# Designing a minibinder for sporulation initiation phosphotransferase F

The target is sporulation initiation phosphotransferase F from Burkholderiaceae.

Target sequence: MTKRVLIADDDDDALSCLANLLTGLGHQVAQASSGVQALDVARQFAPEVVILDLGMSPMDGLSAARALRALPEGPAMLLVALTGWGQPQHHAMTQEAGFDIHLVKPVSIDQLGFILSMTQP

Starting binder sequence: DEEDEDEEKIEKLFRKFRRKAFKFFRGSENEEEMIDAIEMIFLFLRYILRIILRKLKRGRRRKRLKRRVIFNIEDILEEILEEFKKRIQ

Computed backbone of the complex, before any changes:
């Protein structure tokens, strides 16, 4: 099933690679290079799933997640955090900011496929 | 009536989720991948619970439907953990 997916990463190569992968899986993909841009894009694109790379700046990513949750459609979004390391302290911070799922890089195609293949309730 | 329709929608949702979650879990090739898959399934079930509860009106009907959702979640997790135990034998 096709989903509207917004991805955010300040690494242009990583952003392009993930976008190509998700498009190849049949999804509509919008890209952002910062948390601020992610909010601007989200208002127009109305994503069902947002994937934020916290490697660009954990505090900026956490602030972006809080702001996304404050949007009218924000409570229904699936917010996914991408991290370089799966430290427990990062899990609590992402949950408090409103992320539903955290993934430790590198992310597999099976993980992305599962997350994006579910029928919304 | 409206209550029966909601229950049917919930059961249909969990039947679909169960199939996809088990397919994802069975694609794991080692214990570490299986544990990671269980965590992701759990987190996604928590997301599903949040979304369903946002759609339900307050009151006795919401409380009954919430219990049904939680039973489905517990059943799915129990089934996956049982399959996990079989695979690590």
């Amino acid at each position: 099933m096709t989903k509207r997916v917004l991805i955010a990463d300040d690494d242009d190569d990583a952003l392009s690679c993930l976008a190509n992968l998700l498009t190849g899986l049949g999804h509509q993909v919008a890209q952002a290079s910062s948390g601020v841009q992610a909010l601007d894009v989200a208002r127009q694109f109305a994503p069902e799933v947002v994937i934020l790379d916290l490697g660009m700046s954990p505090m900026d990513g956490l602030s972006a997640a809080r702001a996304l949750r404050a949007l009218p459609e924000g409570p229904a979004m699936l917010l996914v955090a991408l991290t370089g390391w799966g430290q427990p302290q990062h899990h609590a911070m992402t949950q408090e900011a409103g992320f539903d799922i955290h993934l430790v890089k590198p992310v597999s195609i099976d993980q992305l496929g599962f997350i994006l293949s579910m029928t919304q309730p | 009536d409206e209550e029966d329709e909601d229950e049917e929608k919930i059961e249909k949702l969990f039947r679909k989720f169960r199939r996809k979650a088990f397919k994802f879990f069975r694609g794991s090739e080692n214990e570490e991948e299986m544990i990671d898959a269980i965590e992701m399934i759990f987190l996604f079930l928590r997301y599903i619970l949040r979304i369903i509860l946002r759609k339900l009106k307050r009151g006795r009907r919401r409380k009954r439907l919430k219990r049904r959702v939680i039973f489905n979640i517990e059943d799915i997790l129990e089934e996956i953990l049982e399959e996990f135990k079989k695979r690590i034998q």

All structures and binding outcomes described here are computed predictions, not measurements.

## Round 1: R to K at position 15

The starting design is the first baseline, and its R15, in helix 1, has no steady contact with the target. What happens when it becomes lysine?

Result: The change is predicted to be tolerated, and the baseline stays. K15 keeps the positive charge and also lacks a steady partner, which probably explains the neutral outcome.

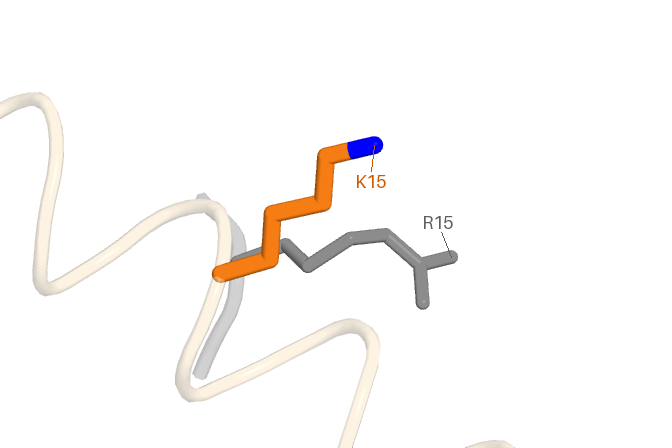
R to K at position 15, with the old side chain gray and the new one orange; target residues, blue in close-ups, are too distant to appear. The close-ups each come from a single predicted structure, whose polar contacts are dashed; the description keeps to bonds found in a majority of the models.

## Round 2: F to M at position 17

In binder helix 1, F17 rests against the target's F114 and M118. How does methionine fare here?

Result: The predicted effect is strongly negative, so F17 stays. The variant cannot be placed on the target with confidence. Methionine is hydrophobic too, but may be a poor substitute for a broad, rigid ring.

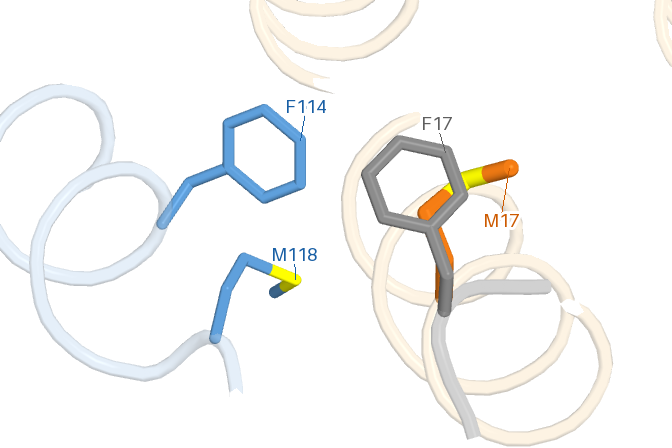
F to M at position 17, overlaid on the baseline pose beside target F114 and M118.

## Round 3: I to V at position 51

I51, in binder helix 2, touches target A76 and P121. What does trimming it to valine do?

Result: This is a predicted gain, and V51 enters the baseline. Valine keeps the contact with P121 and gives up A76, while binder K55 now also lies against P121. A smaller side chain may let the end of the target chain settle more comfortably.

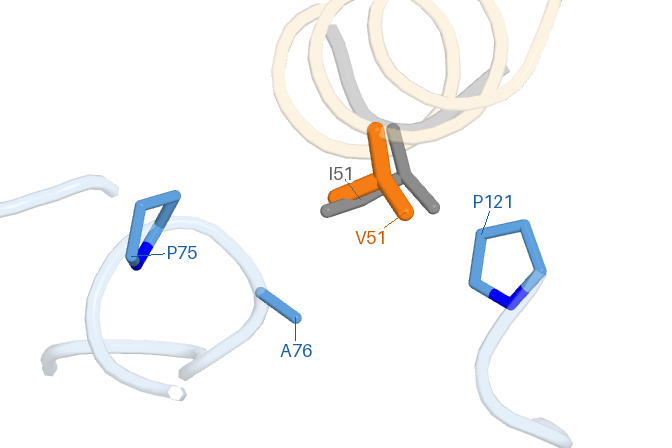
I to V at position 51, with target P75, A76 and P121.

## Round 4: A to M at position 21

The small A21 of binder helix 1 sits against target F114. What follows from lengthening it to methionine?

Result: The change is expected to hurt badly and is dropped. No reliable binding arrangement emerges, possibly because the longer side chain takes up space that F114 needs.

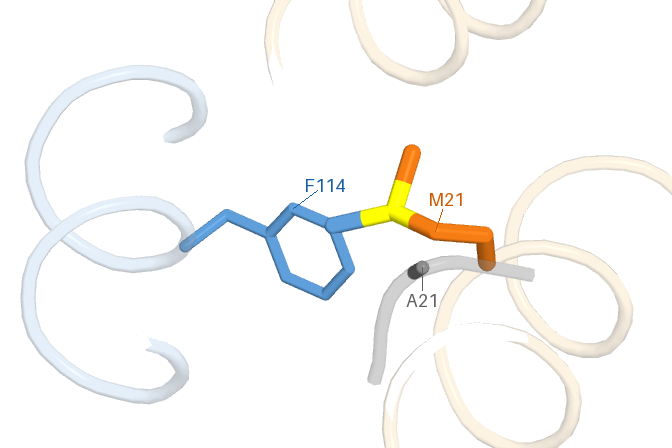
A to M at position 21, with target F114.

## Round 5: F to D at position 44 and I to V at position 52

In binder helix 2, F44 contacts target L78, I101, F114, I115 and M118, while I52 meets target P121. How do aspartate at 44 and valine at 52 perform together?

Result: The pair brings a large predicted loss and is discarded. The binder's placement becomes uncertain. Burying a negative charge among hydrophobic residues is the likeliest cause, though neither change is tested alone.

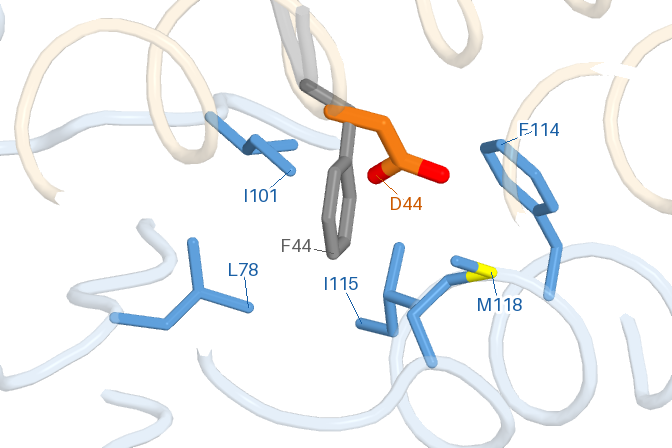
F to D at position 44, overlaid on the baseline pose among target L78, I101, F114, I115 and M118.

## Round 6: M to I at position 40

M40, in binder helix 2, lies against target L103, Q111, F114 and I115. What is the effect of isoleucine?

Result: It is predicted to be advantageous, and I40 is carried forward. Its partners are the same, but binder K20 gains contact with target F114, and binder Y47 with target P121. The stiffer, branched side chain may seat both helices more snugly.

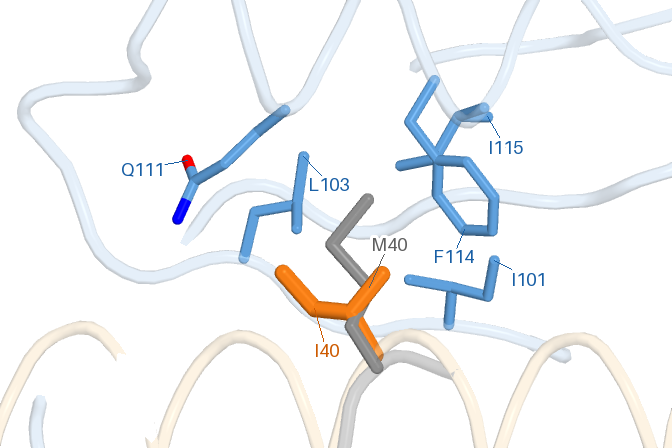
M to I at position 40, with target I101, L103, Q111, F114 and I115.

## Round 7: F to K at position 17

The ring of binder F17 meets target F114 and M118. What if lysine takes its place?

Result: Lysine is predicted to be highly damaging, and the baseline holds. K17 touches M118 and hydrogen-bonds to its backbone, but binder positions 17, 20 and 21 all lose F114. Binder Y47 also loses a hydrogen bond to target Q120. The new polar bond apparently cannot replace hydrophobic packing around F114.

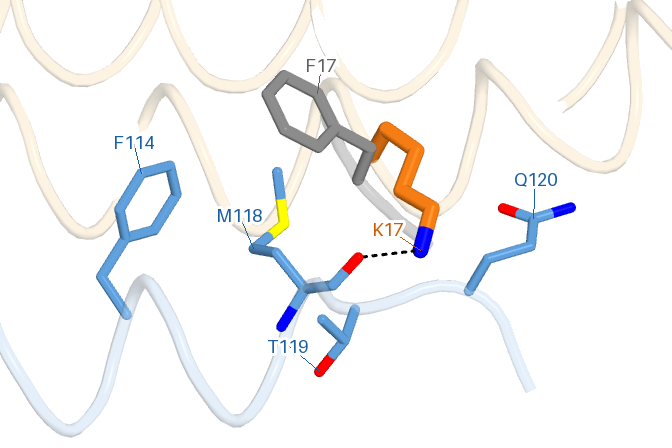
F to K at position 17, with target F114, M118, T119 and Q120.

## Round 8: K to P at position 20

K20, in binder helix 1, runs alongside target F114, S117 and M118. How does the design respond to proline?

Result: A large predicted loss leaves K20 in place. The variant has no dependable bound position. Proline lacks the backbone hydrogen that helical bonding needs, so it probably distorts the helix while also removing lysine's long contact surface.

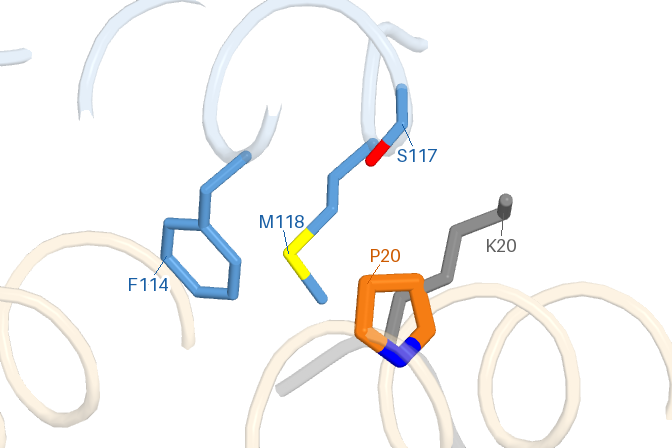
K to P at position 20, with target F114, S117 and M118.

## Round 9: G to K at position 27

G27, in binder helix 1, makes no consistent target contact. What comes of giving it a lysine side chain?

Result: The predicted effect is neutral, and glycine remains. K27 forms a salt bridge with target D110, but such pairs often add little when water competes for both charges, as it may here.

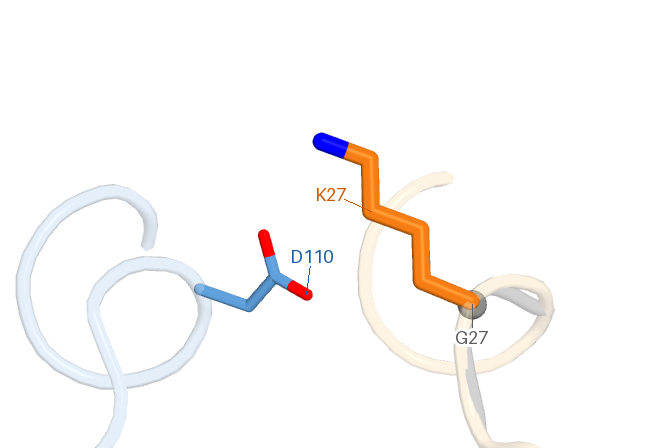
G to K at position 27, with target D110.

## Round 10: L to A at position 43 and F to I at position 44

In binder helix 2, L43 touches target I101, and F44 covers target L78, I101, I115 and M118. What happens with alanine at 43 and isoleucine at 44?

Result: The combination is expected to hurt and is not kept. A43 only grazes target D100 and I101, while I44 meets I101, F114 and I115 but misses L78 and M118. Binder E39 loses its hydrogen bond to target H102, and binder L13 replaces Y47 against target P121. Reduced coverage of the hydrophobic patch may be responsible, though the two changes cannot be separated.

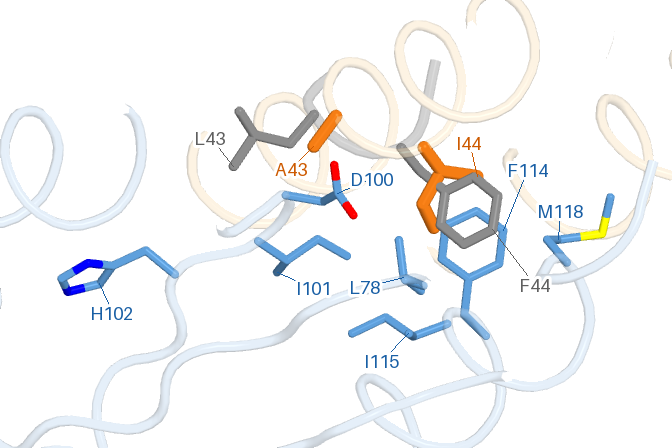
L to A at position 43 and F to I at position 44, with target residues including L78, I101, F114, I115 and M118.

## Round 11: I to M at position 40 and R to K at position 46

In binder helix 2, I40 contacts target L103, Q111, F114 and I115, and R46 just brushes target Q95. How does methionine at 40 fare alongside lysine at 46?

Result: The predicted effect is sharply negative, and neither is adopted. Both positions keep their partners, while binder Y47 trades its interactions with target Q120 and P121 for contact with M77. Undoing round 6 probably contributes, but the contacts do not explain so large a drop, and K46 may share the blame.

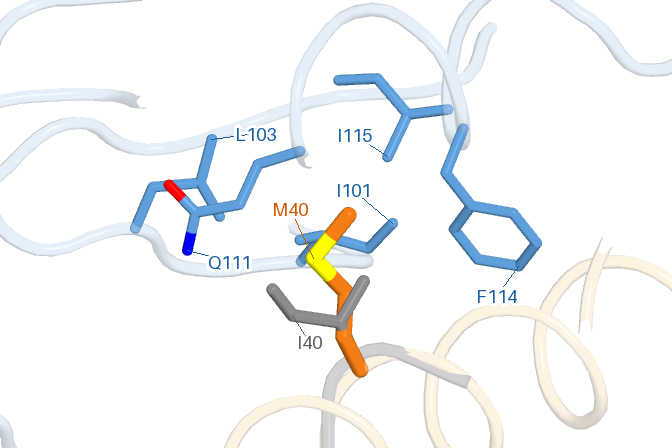
I to M at position 40, with target I101, L103, Q111, F114 and I115.

## Round 12: A to P at position 21

Binder A21 presents its methyl group to target F114. What does proline do at this spot?

Result: Proline is predicted to be very damaging, so alanine stays. No trustworthy complex is obtained. Although compact, proline likely bends helix 1 just where it meets F114.

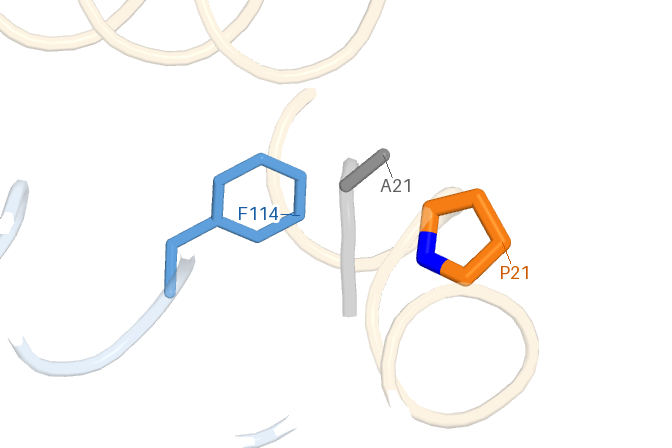
A to P at position 21, overlaid on the baseline pose beside target F114.

## Round 13: A to Y at position 21

What if binder A21, still in contact with target F114, becomes an aromatic tyrosine?

Result: This is a large predicted loss, and the baseline is unchanged. Y21 hardly reaches F114, binder K20 loses that contact, and binder F44 comes away from target L78 and I115. The bulky ring seems to pry the surfaces apart. Together with methionine and proline, it suggests a need for a small, helix-friendly residue.

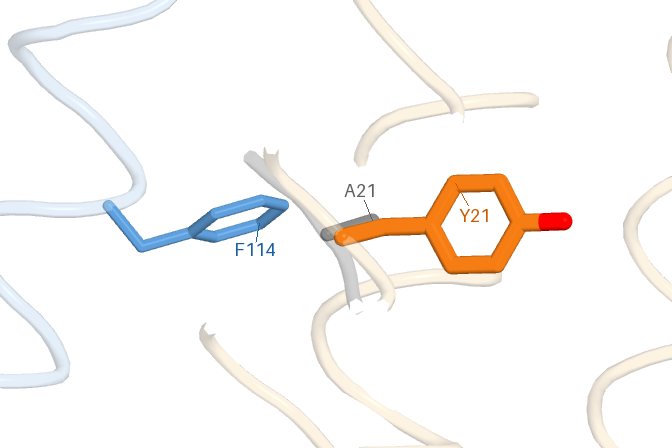
A to Y at position 21, with target F114.

## Round 14: E to D at position 39 and L to I at position 43

In binder helix 2, E39 hydrogen-bonds to target H102, and L43 leans on target I101. What is the outcome with aspartate at 39 and isoleucine at 43?

Result: The pair is expected to hurt severely and is set aside. The binding geometry is too uncertain to assign contacts. Aspartate may fall short of H102, or isoleucine's branch near the backbone may crowd the interface.

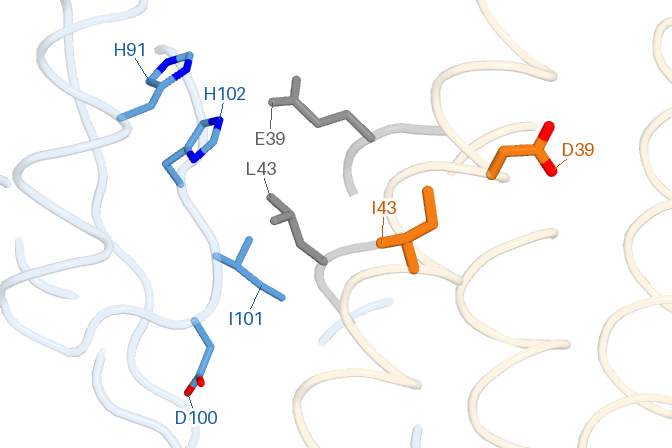
E to D at position 39 and L to I at position 43, overlaid on the baseline pose with target H91, D100, I101 and H102.

## Round 15: L to G at position 43 and F to M at position 44

Binder L43 touches target I101, and its neighbor F44 contacts target L78, I101, I115 and M118. What happens with glycine at 43 and methionine at 44?

Result: The predicted effect is positive, and both join the baseline. G43 only skims target D100 and I101, while M44 keeps the old ring's partners and adds F114. Binder K16, I40 and Y47 gain contact with target M118, I101 and T119, respectively, although hydrogen bonds from E39 to target H102 and from Y47 to target A76 and Q120 are lost. Flexible methionine may follow the patch closely while glycine makes room, but neither can be credited alone.

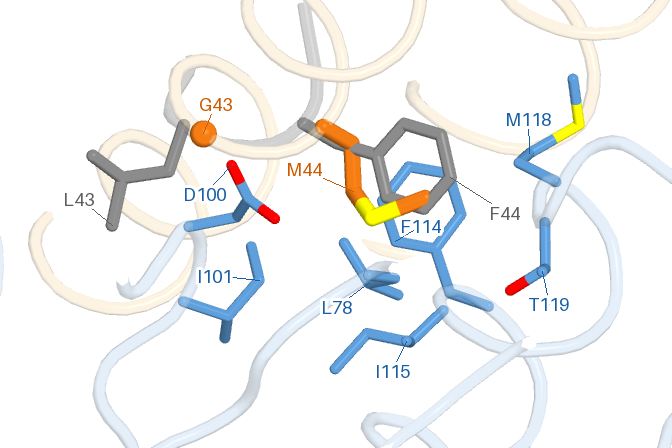
L to G at position 43 and F to M at position 44, with target L78, D100, I101, F114, I115, M118 and T119.

## Round 16: L to M at position 13

L13, in binder helix 1, now rests on target Q120. How does methionine compare?

Result: The swap is predicted to be tolerated, and L13 is retained. M13 meets target M118 instead, and binder I48 picks up Q120, so the rearranged contacts may simply balance out.

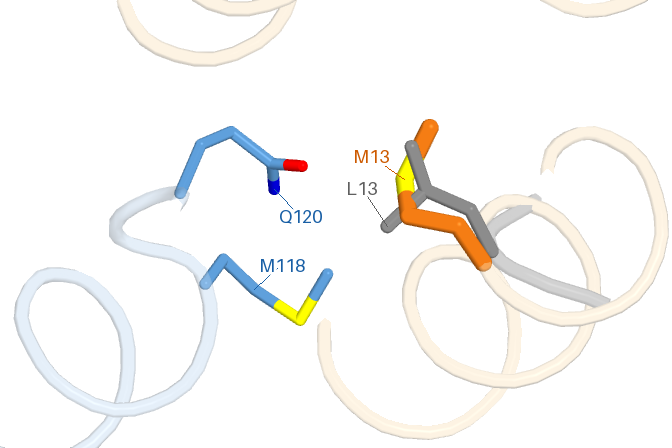
L to M at position 13, with target M118 and Q120.

## Round 17: F to M at position 24 and Y to E at position 47

F24, in binder helix 1, contacts target D110, Q111 and F114. Y47, in helix 2, touches target L78, D100, T119 and Q120 and hydrogen-bonds to the Q120 backbone. What do methionine at 24 and glutamate at 47 bring?

Result: They bring a heavy predicted loss and are dropped. No convincing bound arrangement remains. Losing aromatic surface could explain this, as could placing a negative charge near D100; each change's share is unknown.

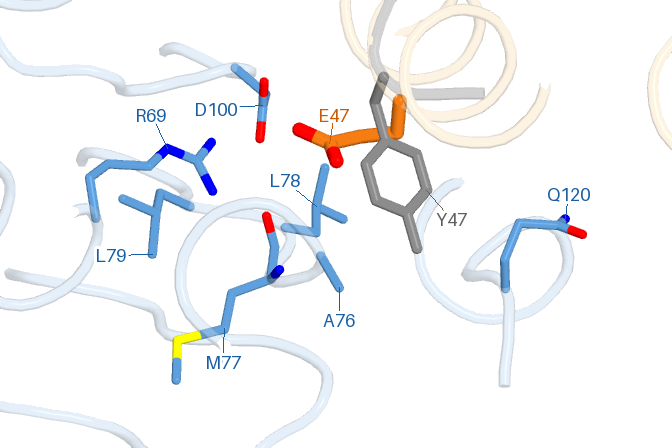
Y to E at position 47, overlaid on the baseline pose with target residues including R69, L78, D100 and Q120.

## Round 18: K to V at position 16

K16, in binder helix 1, hydrogen-bonds to the backbone of target S117 and lies against M118. What follows if it becomes valine?

Result: Little difference is predicted, and K16 stays. V16 lacks the hydrogen bond and has only glancing contact with M118, suggesting that these interactions contribute little.

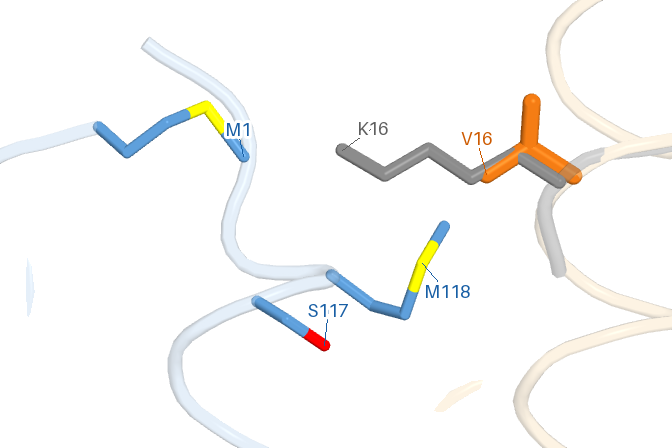
K to V at position 16, with target M1, S117 and M118.

## Round 19: E to D at position 39

In the current baseline, binder E39 lightly touches target H91. What does aspartate do on its own?

Result: It is predicted to be tolerated but is not adopted. D39 has no lasting target contact. This hints that isoleucine at 43 drives the loss in round 14, although that earlier baseline still has a bond to target H102 to lose.

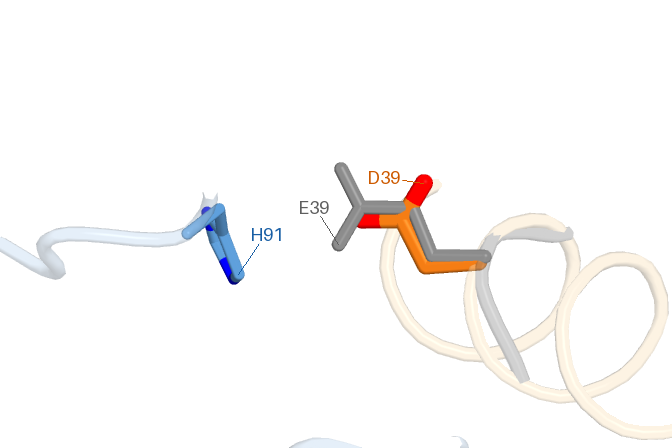
E to D at position 39, with target H91.

## The best design

The best design comes from round 15 and is predicted to be far better than the start. It combines M to I at position 40, L to G at position 43, F to M at position 44 and I to V at position 51, all in helix 2.

Final binder sequence: DEEDEDEEKIEKLFRKFRRKAFKFFRGSENEEEMIDAIEIIFGMLRYILRVILRKLKRGRRRKRLKRRVIFNIEDILEEILEEFKKRIQ

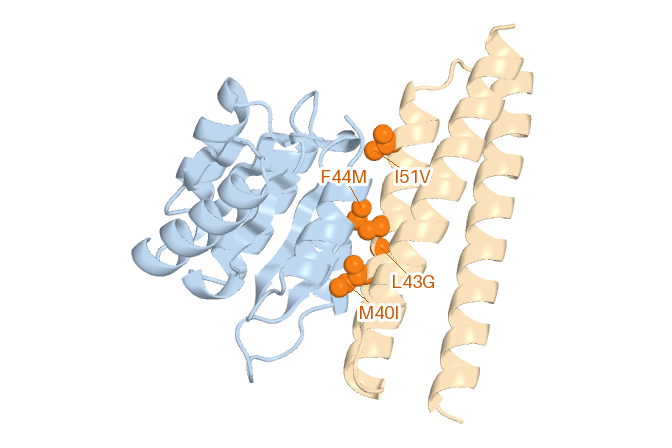
The final complex, with the target pale blue, the binder pale orange and side chains that differ from the start as orange spheres.

## What does this target want from a binder?

The predictions favor close hydrophobic coverage of target F114, I115, M118, I101 and L78. On binder helix 1, that means an aromatic F17, a small A21 and a long, helix-compatible residue such as K20. On helix 2, they favor branched I40, flexible M44 paired with tiny G43, and compact V51.

Binder F24 and Y47 appear worth keeping, though they are only tested together. Binder R50 adds a modelled salt bridge to target D100, but its importance is untested. The changes tried singly at binder positions 13, 15, 16, 27 and 39 make little predicted difference.

The predictions argue against bulk at binder position 21, proline at 20 or 21, and removing the ring at 17. Less directly, paired changes warn against acidic residues at 44 or 47 and isoleucine at 43 or 44. Overall, a close fit over the hydrophobic patch is expected to help more than extra polar bonds around its edge.